The target is a major vault protein repeat domain-containing protein from unclassified Rotaria.

Target sequence: MSSESLPSQTGPVYHILSFYYIHVLDQNTGVTRLEIGPKTFFRQDNETITLGPEKMIILPPRHYCVVENPVVKNDIGQIQFDENGQVKLLHGDIEIRLDKDYKEPFPLYPGETLREAF

Starting minibinder sequence: SSEEERKEFREALRELAEEYGMNEKAWFKFLYKLRDLSPDEAKDYVDDISEEEADAILDLQEEYGISPDEALEELNEIINQ

Structure prediction before any mutation:
């Protein structure tokens, strides 16, 4: 049994495991979106998997990470999207994510980059 | 810097945090940006830190010879104790 093998890409069906995620580009709209497992994802002909499956980030006790180009959040913490449905990013900015604030595993949205994990 | 300087810096930084009511994310961001930016650039980059707070942190770093990387480590120790 190979636990390190990724599932074969045998067509448009992808099994996203719990605590994994992918990024999907819709070539008709140009929008890249996040899809989080557990789910069976059915890739359409106009869609391209641009990332993943990737394991969600888990911050151990007393650790933090730095996310570049973090998502824009409003005053109540809701992630913001533009008029086309693309997630908005604070380009050139960073976000410090502390374990005490991020107890649950979390994904990176399209365009966010994990700069460092400490 | 020496272990003793780092310990003294951490104690002084803890006292400073109590005085200002530390904004943890702003202080982390400021110290993180000092790795690549000048003090004035780092101050301008971080909206949620006052110039008074930033200057106080910089003064402690200079007094004890603490690099931005070292200061980040000590801040993390304070926050995650």
């Amino acid at each position: 049994m190979s636990s390190e093998s990724l599932p074969s890409q045998t067509g448009p069906v992808y099994h996203i495991l719990s605590f994994y995620y992918i990024h999907v580009l819709d070539q008709n709209t140009g929008v890249t979106r996040l899809e989080i497992g557990p789910k069976t994802f059915f890739r359409q002909d106009n869609e391209t998997i641009t990332l993943g499956p990737e394991k969600m980030i888990i911050l151990p006790p007393r650790h933090y990470c730095v996310v570049e180009n973090p998502v824009v959040k409003n005053d109540i913490g809701q992630i913001q999207f533009d008029e086309n449905g693309q997630v908005k990013l604070l380009h050139g900015d960073i976000e410090i994510r502390l374990d005490k604030d991020y107890k649950e595993p979390f994904p990176l949205y399209p365009g966010e980059t994990l700069r460092e994990a400490f | 810097s020496s272990e003793e300087e780092r310990k003294e810096f951490r104690e002084a930084l803890r006292e400073l945090a109590e005085e200002y009511g530390m904004n943890e994310k702003a202080w982390f961001k400021f110290l993180y940006k000092l790795r690549d930016l000048s003090p004035d650039e780092a101050k301008d980059y971080v909206d949620d830190i006052s110039e008074e707070e930033a200057d106080a942190i910089l003064d402690l770093q200079e007094e004890y010879g603490i690099s931005p990387d070292e200061a980040l480590e000590e801040l993390n120790e304070i926050i995650n104790q």

All structures and binding effects here are model predictions, and experiments might show something different.

The first mutant is N80W, in binder helix 5, where Asn80 rests against the target's Arg62. All told, the variant is predicted to bind about as well as the starting design, which remains the baseline. Tryptophan reaches target Pro61 and Asp99 as well as Arg62, but the wider contact brings no evident gain.

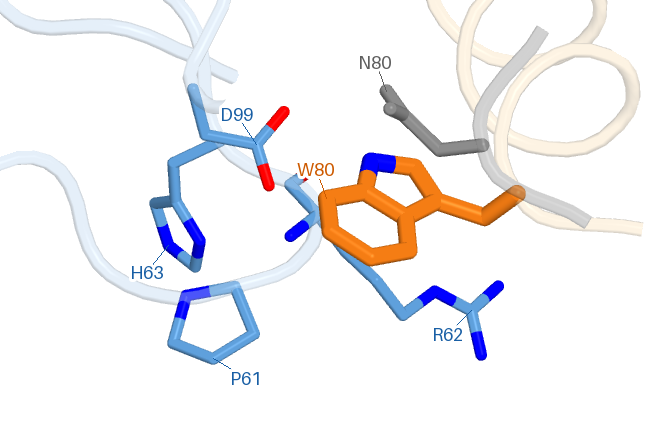
N80W beside target Pro61, Arg62, His63 and Asp99, with the old side chain in gray, the new one in orange and target residues in blue. Throughout, dashed lines are the polar contacts of just the one model drawn; the text follows the consensus of the predictions, so the two can differ.

N76R changes a helix 5 asparagine that hydrogen-bonds to the backbone of target Arg62 and touches Tyr64. Should this edit be made, recognition is expected to stay about the same. Arginine keeps both contacts, leans on Arg62 and adds a salt bridge to target Asp99, perhaps offset by the cost of ordering a long side chain.

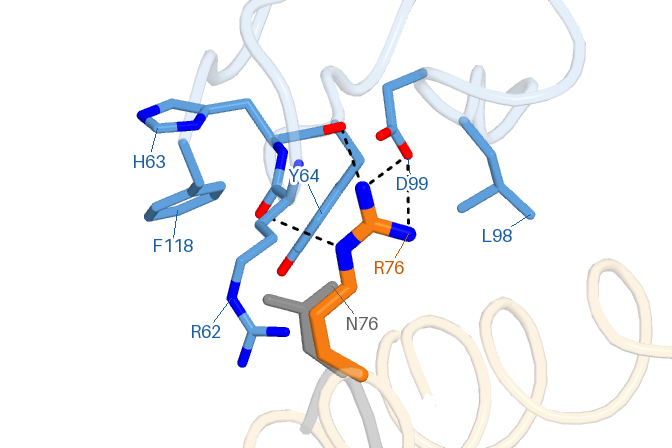
N76R with target Arg62, Tyr64, Leu98 and Asp99.

A42L enlarges a helix 3 alanine that has no stable contact with the target. For A42L, predicted binding is steady. Leucine makes no lasting contact either, which probably explains the indifference.

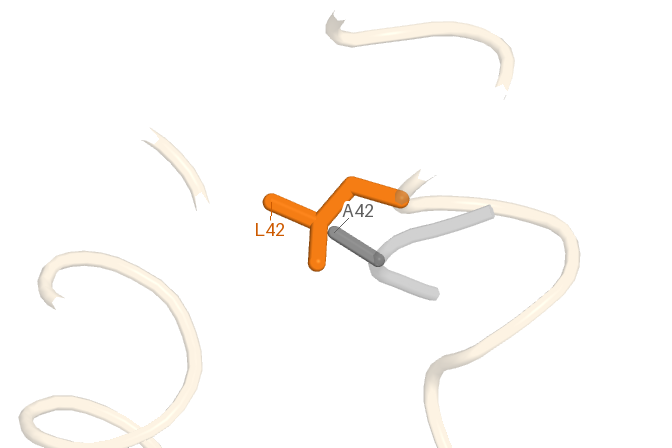
A42L, with no target residue near enough to draw.

K25A and F28A shorten two helix 2 residues: Lys25 pairs with target Asp101, and Phe28 sits against target Tyr64, Ile96 and Leu98. All told, this mutant is predicted to bind more weakly. It cannot be placed reliably on the target. Losing the charge pair, the hydrophobic contact or both could be responsible.

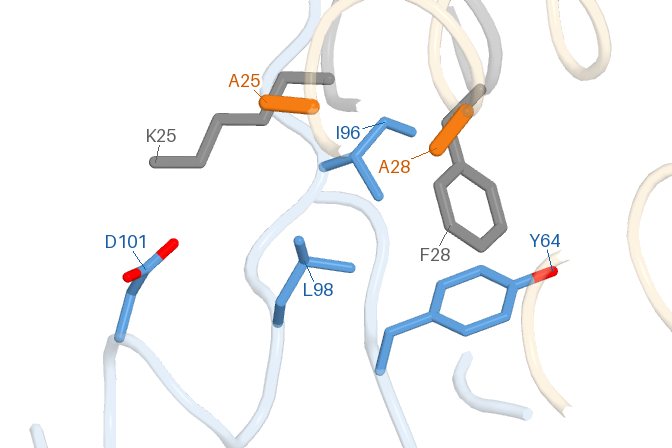
K25A and F28A with target Tyr64, Ile96, Leu98 and Asp101.

K29V replaces a helix 2 lysine that forms a salt bridge with target Asp93 and lies along Ile94. Should it be made, recognition is predicted to deteriorate. The binder's position becomes uncertain, plausibly because a short, branched valine has neither the charge nor the reach of lysine.

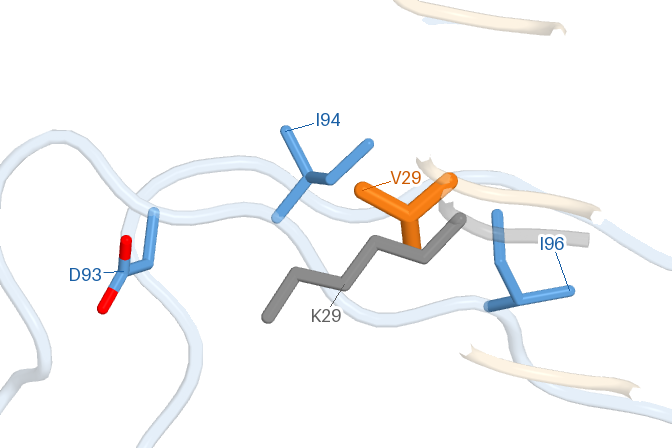
K29V with target Asp93, Ile94 and Ile96.

I79L alters a helix 5 isoleucine that only grazes target Lys100. For I79L, computed binding is essentially unchanged. Leucine brushes target Leu98 instead, so the edit seems to trade one marginal contact for another.

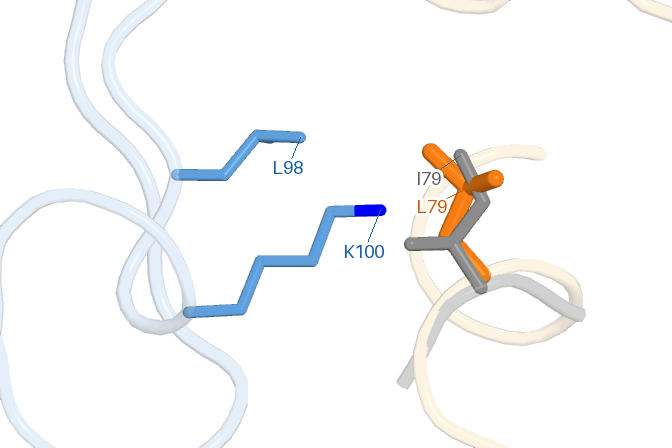
I79L with target Leu98 and Lys100.

E24K and K29I come together in helix 2, where Glu24 pairs with target Lys100 and Lys29 meets target Asp93 and Ile94. All told, the variant is predicted to bind far more weakly, and no dependable arrangement emerges. Lys24 may repel the target's Lys100 while isoleucine gives up the Asp93 bridge, though their shares cannot be separated.

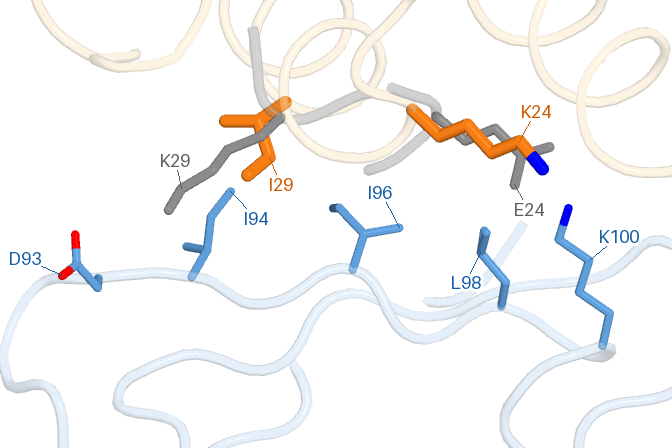
E24K and K29I with target Asp93, Ile94, Ile96 and Lys100.

E5A in helix 1 and Q61M in helix 4 change residues with no regular target contact. Should both be made, predicted recognition improves, and this mutant becomes the baseline. Neither new residue engages the target, so contacts do not explain the gain, and neither edit can be credited alone.

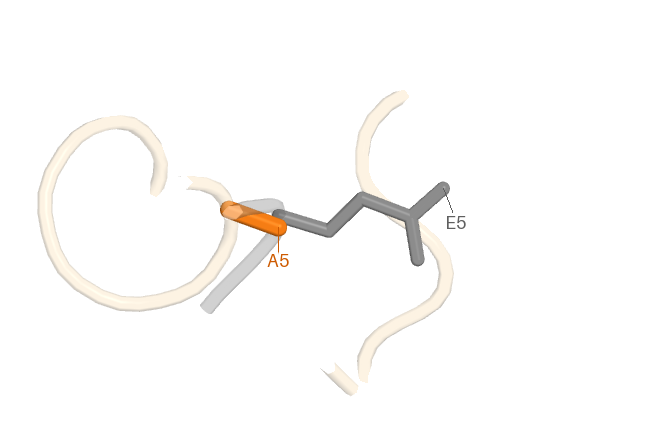
E5A, with no target residue close enough to show.

Y45M replaces a helix 3 tyrosine that hydrogen-bonds to the backbone of target Gly92 and Ile94, and both bonds to and rests on Asp93. For Y45M, predicted binding is lower. Methionine finds no stable contact, and binder Ile79 leaves target Lys100. A flexible chain may be unable to hold the place that the ring occupies.

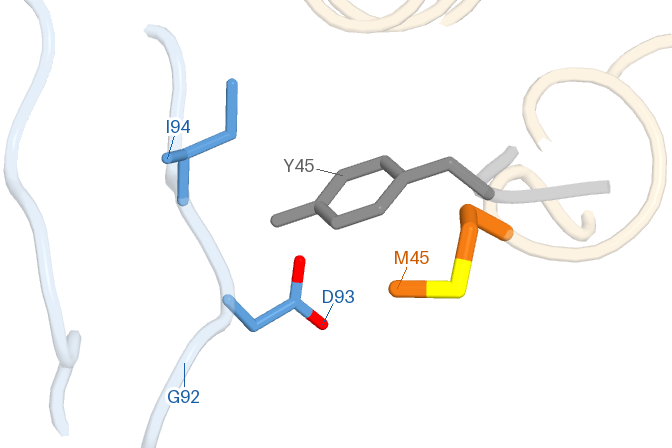
Y45M with target Gly92, Asp93 and Ile94.

Y45F removes only the hydroxyl from the same tyrosine, beside target Gly92, Asp93 and Ile94. All told, the variant is predicted to bind more strongly, and Y45F joins the baseline. Phenylalanine lies against Asp93 and Ile94 without the hydrogen bonds, suggesting that the ring is what matters. Binder Ile79 leaves target Lys100 here too, so that loss is unlikely to explain the methionine result.

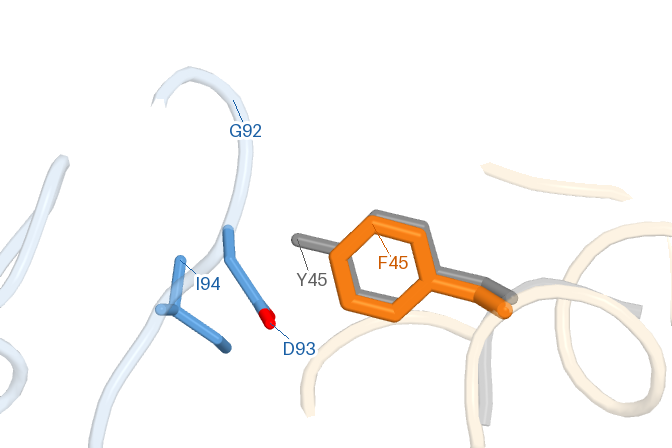
Y45F with target Gly92, Asp93 and Ile94.

R35K and N80D alter Arg35 in helix 2, which pairs with target Glu116, and Asn80, which touches target Arg62 and hydrogen-bonds to it through the binder's backbone. Should both be made, recognition is expected to deteriorate. Lysine keeps the bridge, aspartate swaps the hydrogen bond for a salt bridge to Arg62, and binder Phe45 comes off target Asp93. Matching charges apparently is not enough, and either edit could be the cause.

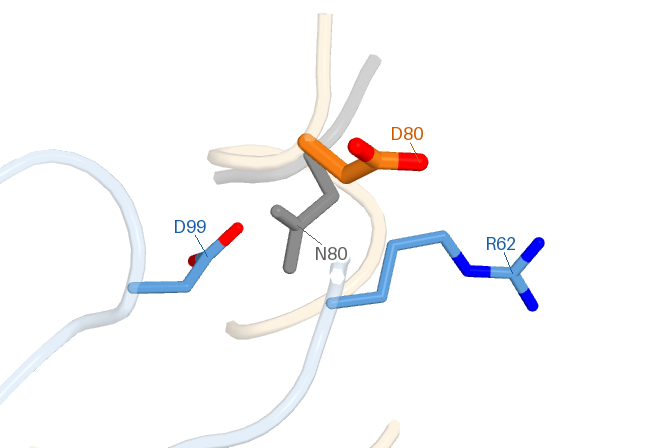
N80D with target Arg62 and Asp99.

F28M and K29Y change neighbors in helix 2: Phe28 covers target Tyr64, Ile96 and Leu98, while Lys29 engages target Asp93 and Ile94. For this pair, predicted binding is far lower. The modelled complex is too uncertain to give new contacts, and this mutant alone cannot assign the loss to either edit.

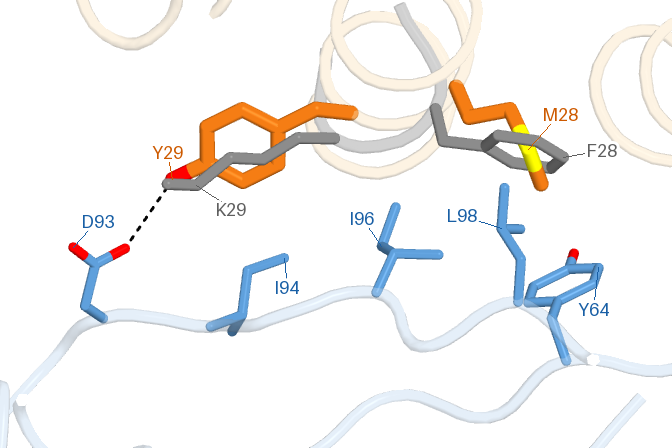
F28M and K29Y with target Tyr64, Asp93, Ile94, Ile96 and Leu98.

K29Y alone replaces the lysine facing target Asp93 and Ile94. All told, this variant is also predicted to bind far more weakly, again without a settled placement. The edit is therefore sufficient for a large loss, probably because it removes the salt bridge and puts a bulky ring where a slender chain fits.

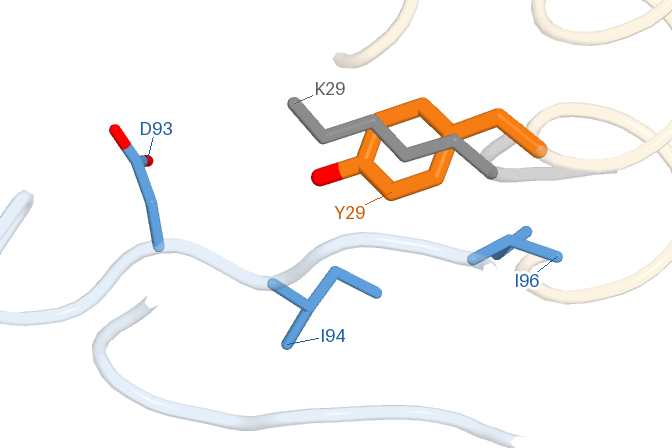
K29Y with target Asp93, Ile94 and Ile96.

F28V and Y32W resize two helix 2 residues: Phe28, on target Tyr64, Ile96 and Leu98, and Tyr32, on target Val66 and Ile94. Should both be made, predicted recognition deteriorates sharply. Valine no longer reaches Leu98, tryptophan adds target Glu116 and Phe118, and binder Asn80 gains a hydrogen bond to the backbone of target Arg62. Underfilling one site or crowding the other may outweigh these additions.

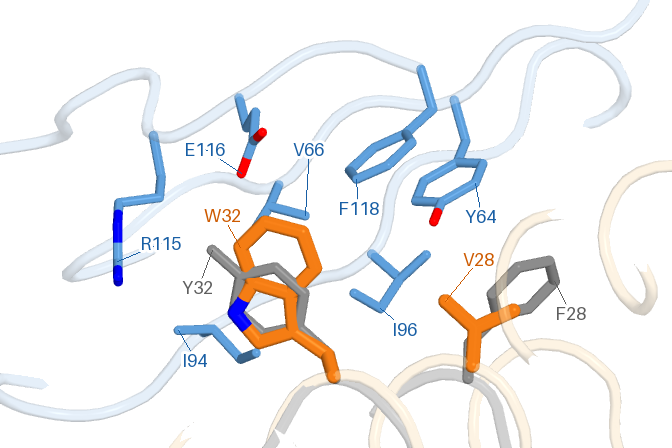
F28V and Y32W with target Tyr64, Val66, Ile94, Ile96, Glu116 and Phe118.

Y32G and L72R change Tyr32, which covers target Val66 and Ile94, and Leu72 in helix 5, which skims target Tyr64. For this mutant, computed binding is far lower, with no trustworthy bound arrangement. Glycine removes the ring and may loosen the helix, while arginine brings charge near a hydrophobic patch. Either could account for the loss.

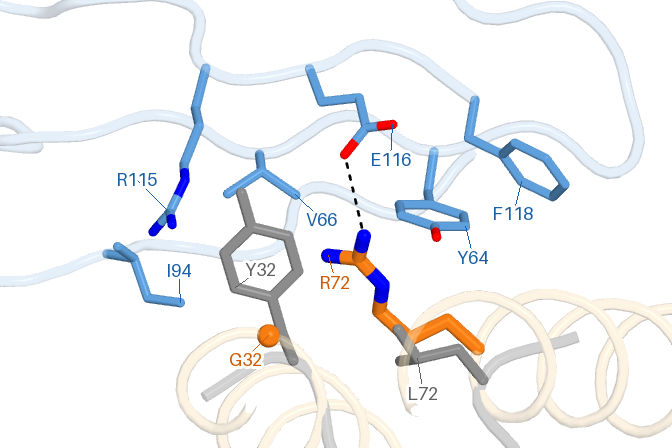
Y32G and L72R with target Tyr64, Val66, Ile94 and Phe118.

F28M alone replaces the ring that meets target Tyr64, Ile96 and Leu98. All told, the variant is predicted to bind more strongly, and F28M joins the baseline. Methionine keeps the same partners and may adapt to them better than a rigid ring, with reach that alanine and valine lack. This points to K29Y as the liability in the earlier pairing.

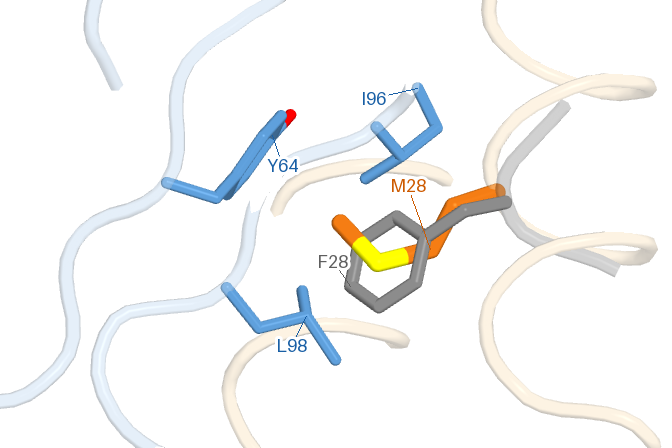
F28M with target Tyr64, Ile96 and Leu98.

N76E replaces the asparagine that bonds to the backbone of target Arg62 and touches Tyr64. Should it be made, recognition is predicted to deteriorate. Glutamate stays against Tyr64 but loses the hydrogen bond. The likely reason is that asparagine and arginine can donate to a backbone carbonyl, whereas a charged glutamate cannot.

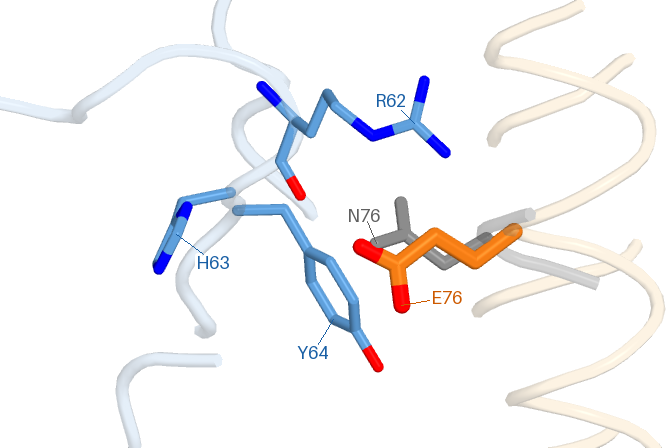
N76E with target Arg62, His63 and Tyr64.

K29V and L72F alter the lysine at target Asp93 and Ile94 and the leucine at the edge of target Tyr64. For this combination, predicted binding is far lower. Valine touches target Ile94 and Ile96 without the salt bridge, and phenylalanine meets Tyr64 and Ile96. Binder Met28, Tyr32 and Asn76 lose their respective contacts with target Tyr64, Phe118 and the Arg62 backbone, suggesting that the new packing displaces the old.

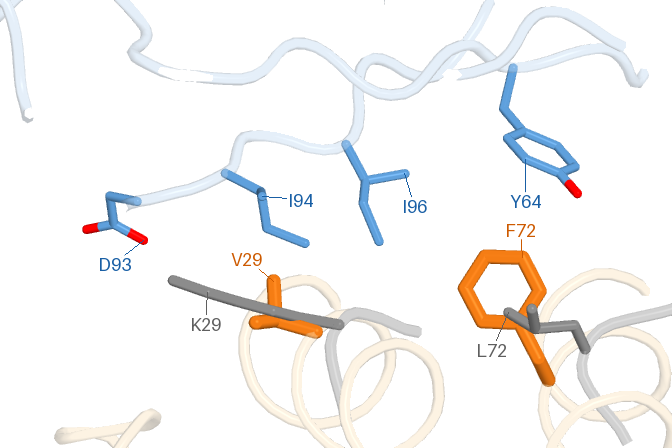
K29V and L72F with target Tyr64, Asp93, Ile94 and Ile96.

E77D shortens a helix 5 glutamate that pairs with target Arg62. All told, the variant is predicted to bind much as before, and the baseline stands. Aspartate has no persistent target contact, so this salt bridge seems to contribute little.

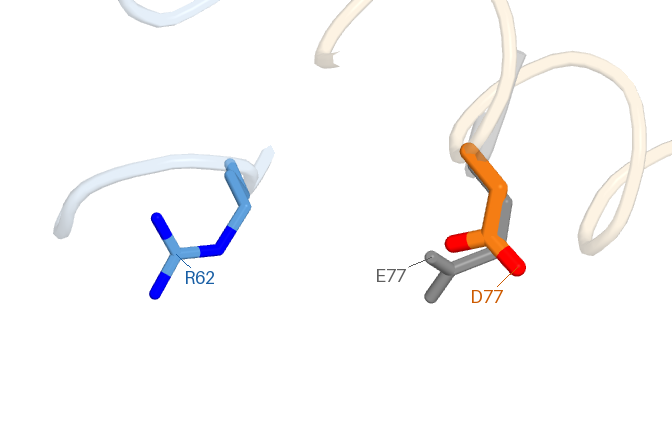
E77D with target Arg62.

The best design carries E5A, Q61M, Y45F and F28M. It is predicted to bind far better than the starting design, and its interface is modelled with confidence.

Final sequence: SSEEARKEFREALRELAEEYGMNEKAWMKFLYKLRDLSPDEAKDFVDDISEEEADAILDLMEEYGISPDEALEELNEIINQ

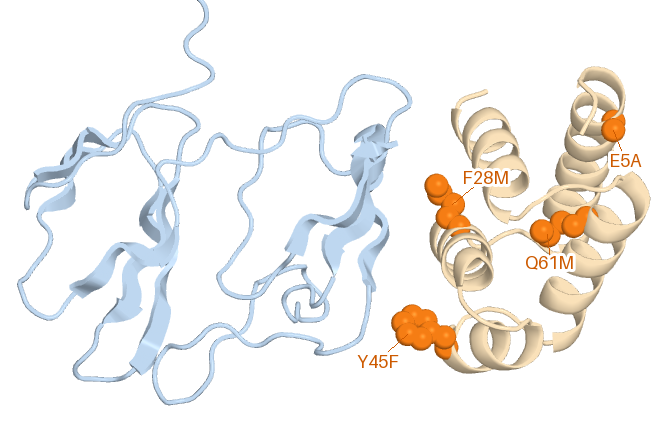
The final complex, with the target in pale blue, the binder in pale orange and the side chains changed by E5A, F28M, Y45F and Q61M as orange spheres.

The predictions favor a binder that lays helix 2 across the target's hydrophobic strand residues Tyr64, Val66, Ile94, Ile96 and Leu98. Binder position 28 suits a long hydrophobic side chain, with methionine the best tried. Position 29 favors lysine, paired with target Asp93. Outside that helix, position 45 favors an aromatic ring, phenylalanine over tyrosine, and position 76 a hydrogen-bond donor for the target's Arg62 backbone. Binder Tyr32 appears worth keeping, as do the bridges from Glu24, Lys25 and Arg35 to target Lys100, Asp101 and Glu116, although the evidence for these comes only from combined edits.

The predictions disfavor branched or aromatic residues at binder position 29, methionine at 45, glutamate at 76 and, less certainly, small residues at 28. Extra contacts from helix 5 to target Arg62 and Asp99 bring no predicted gain in binding.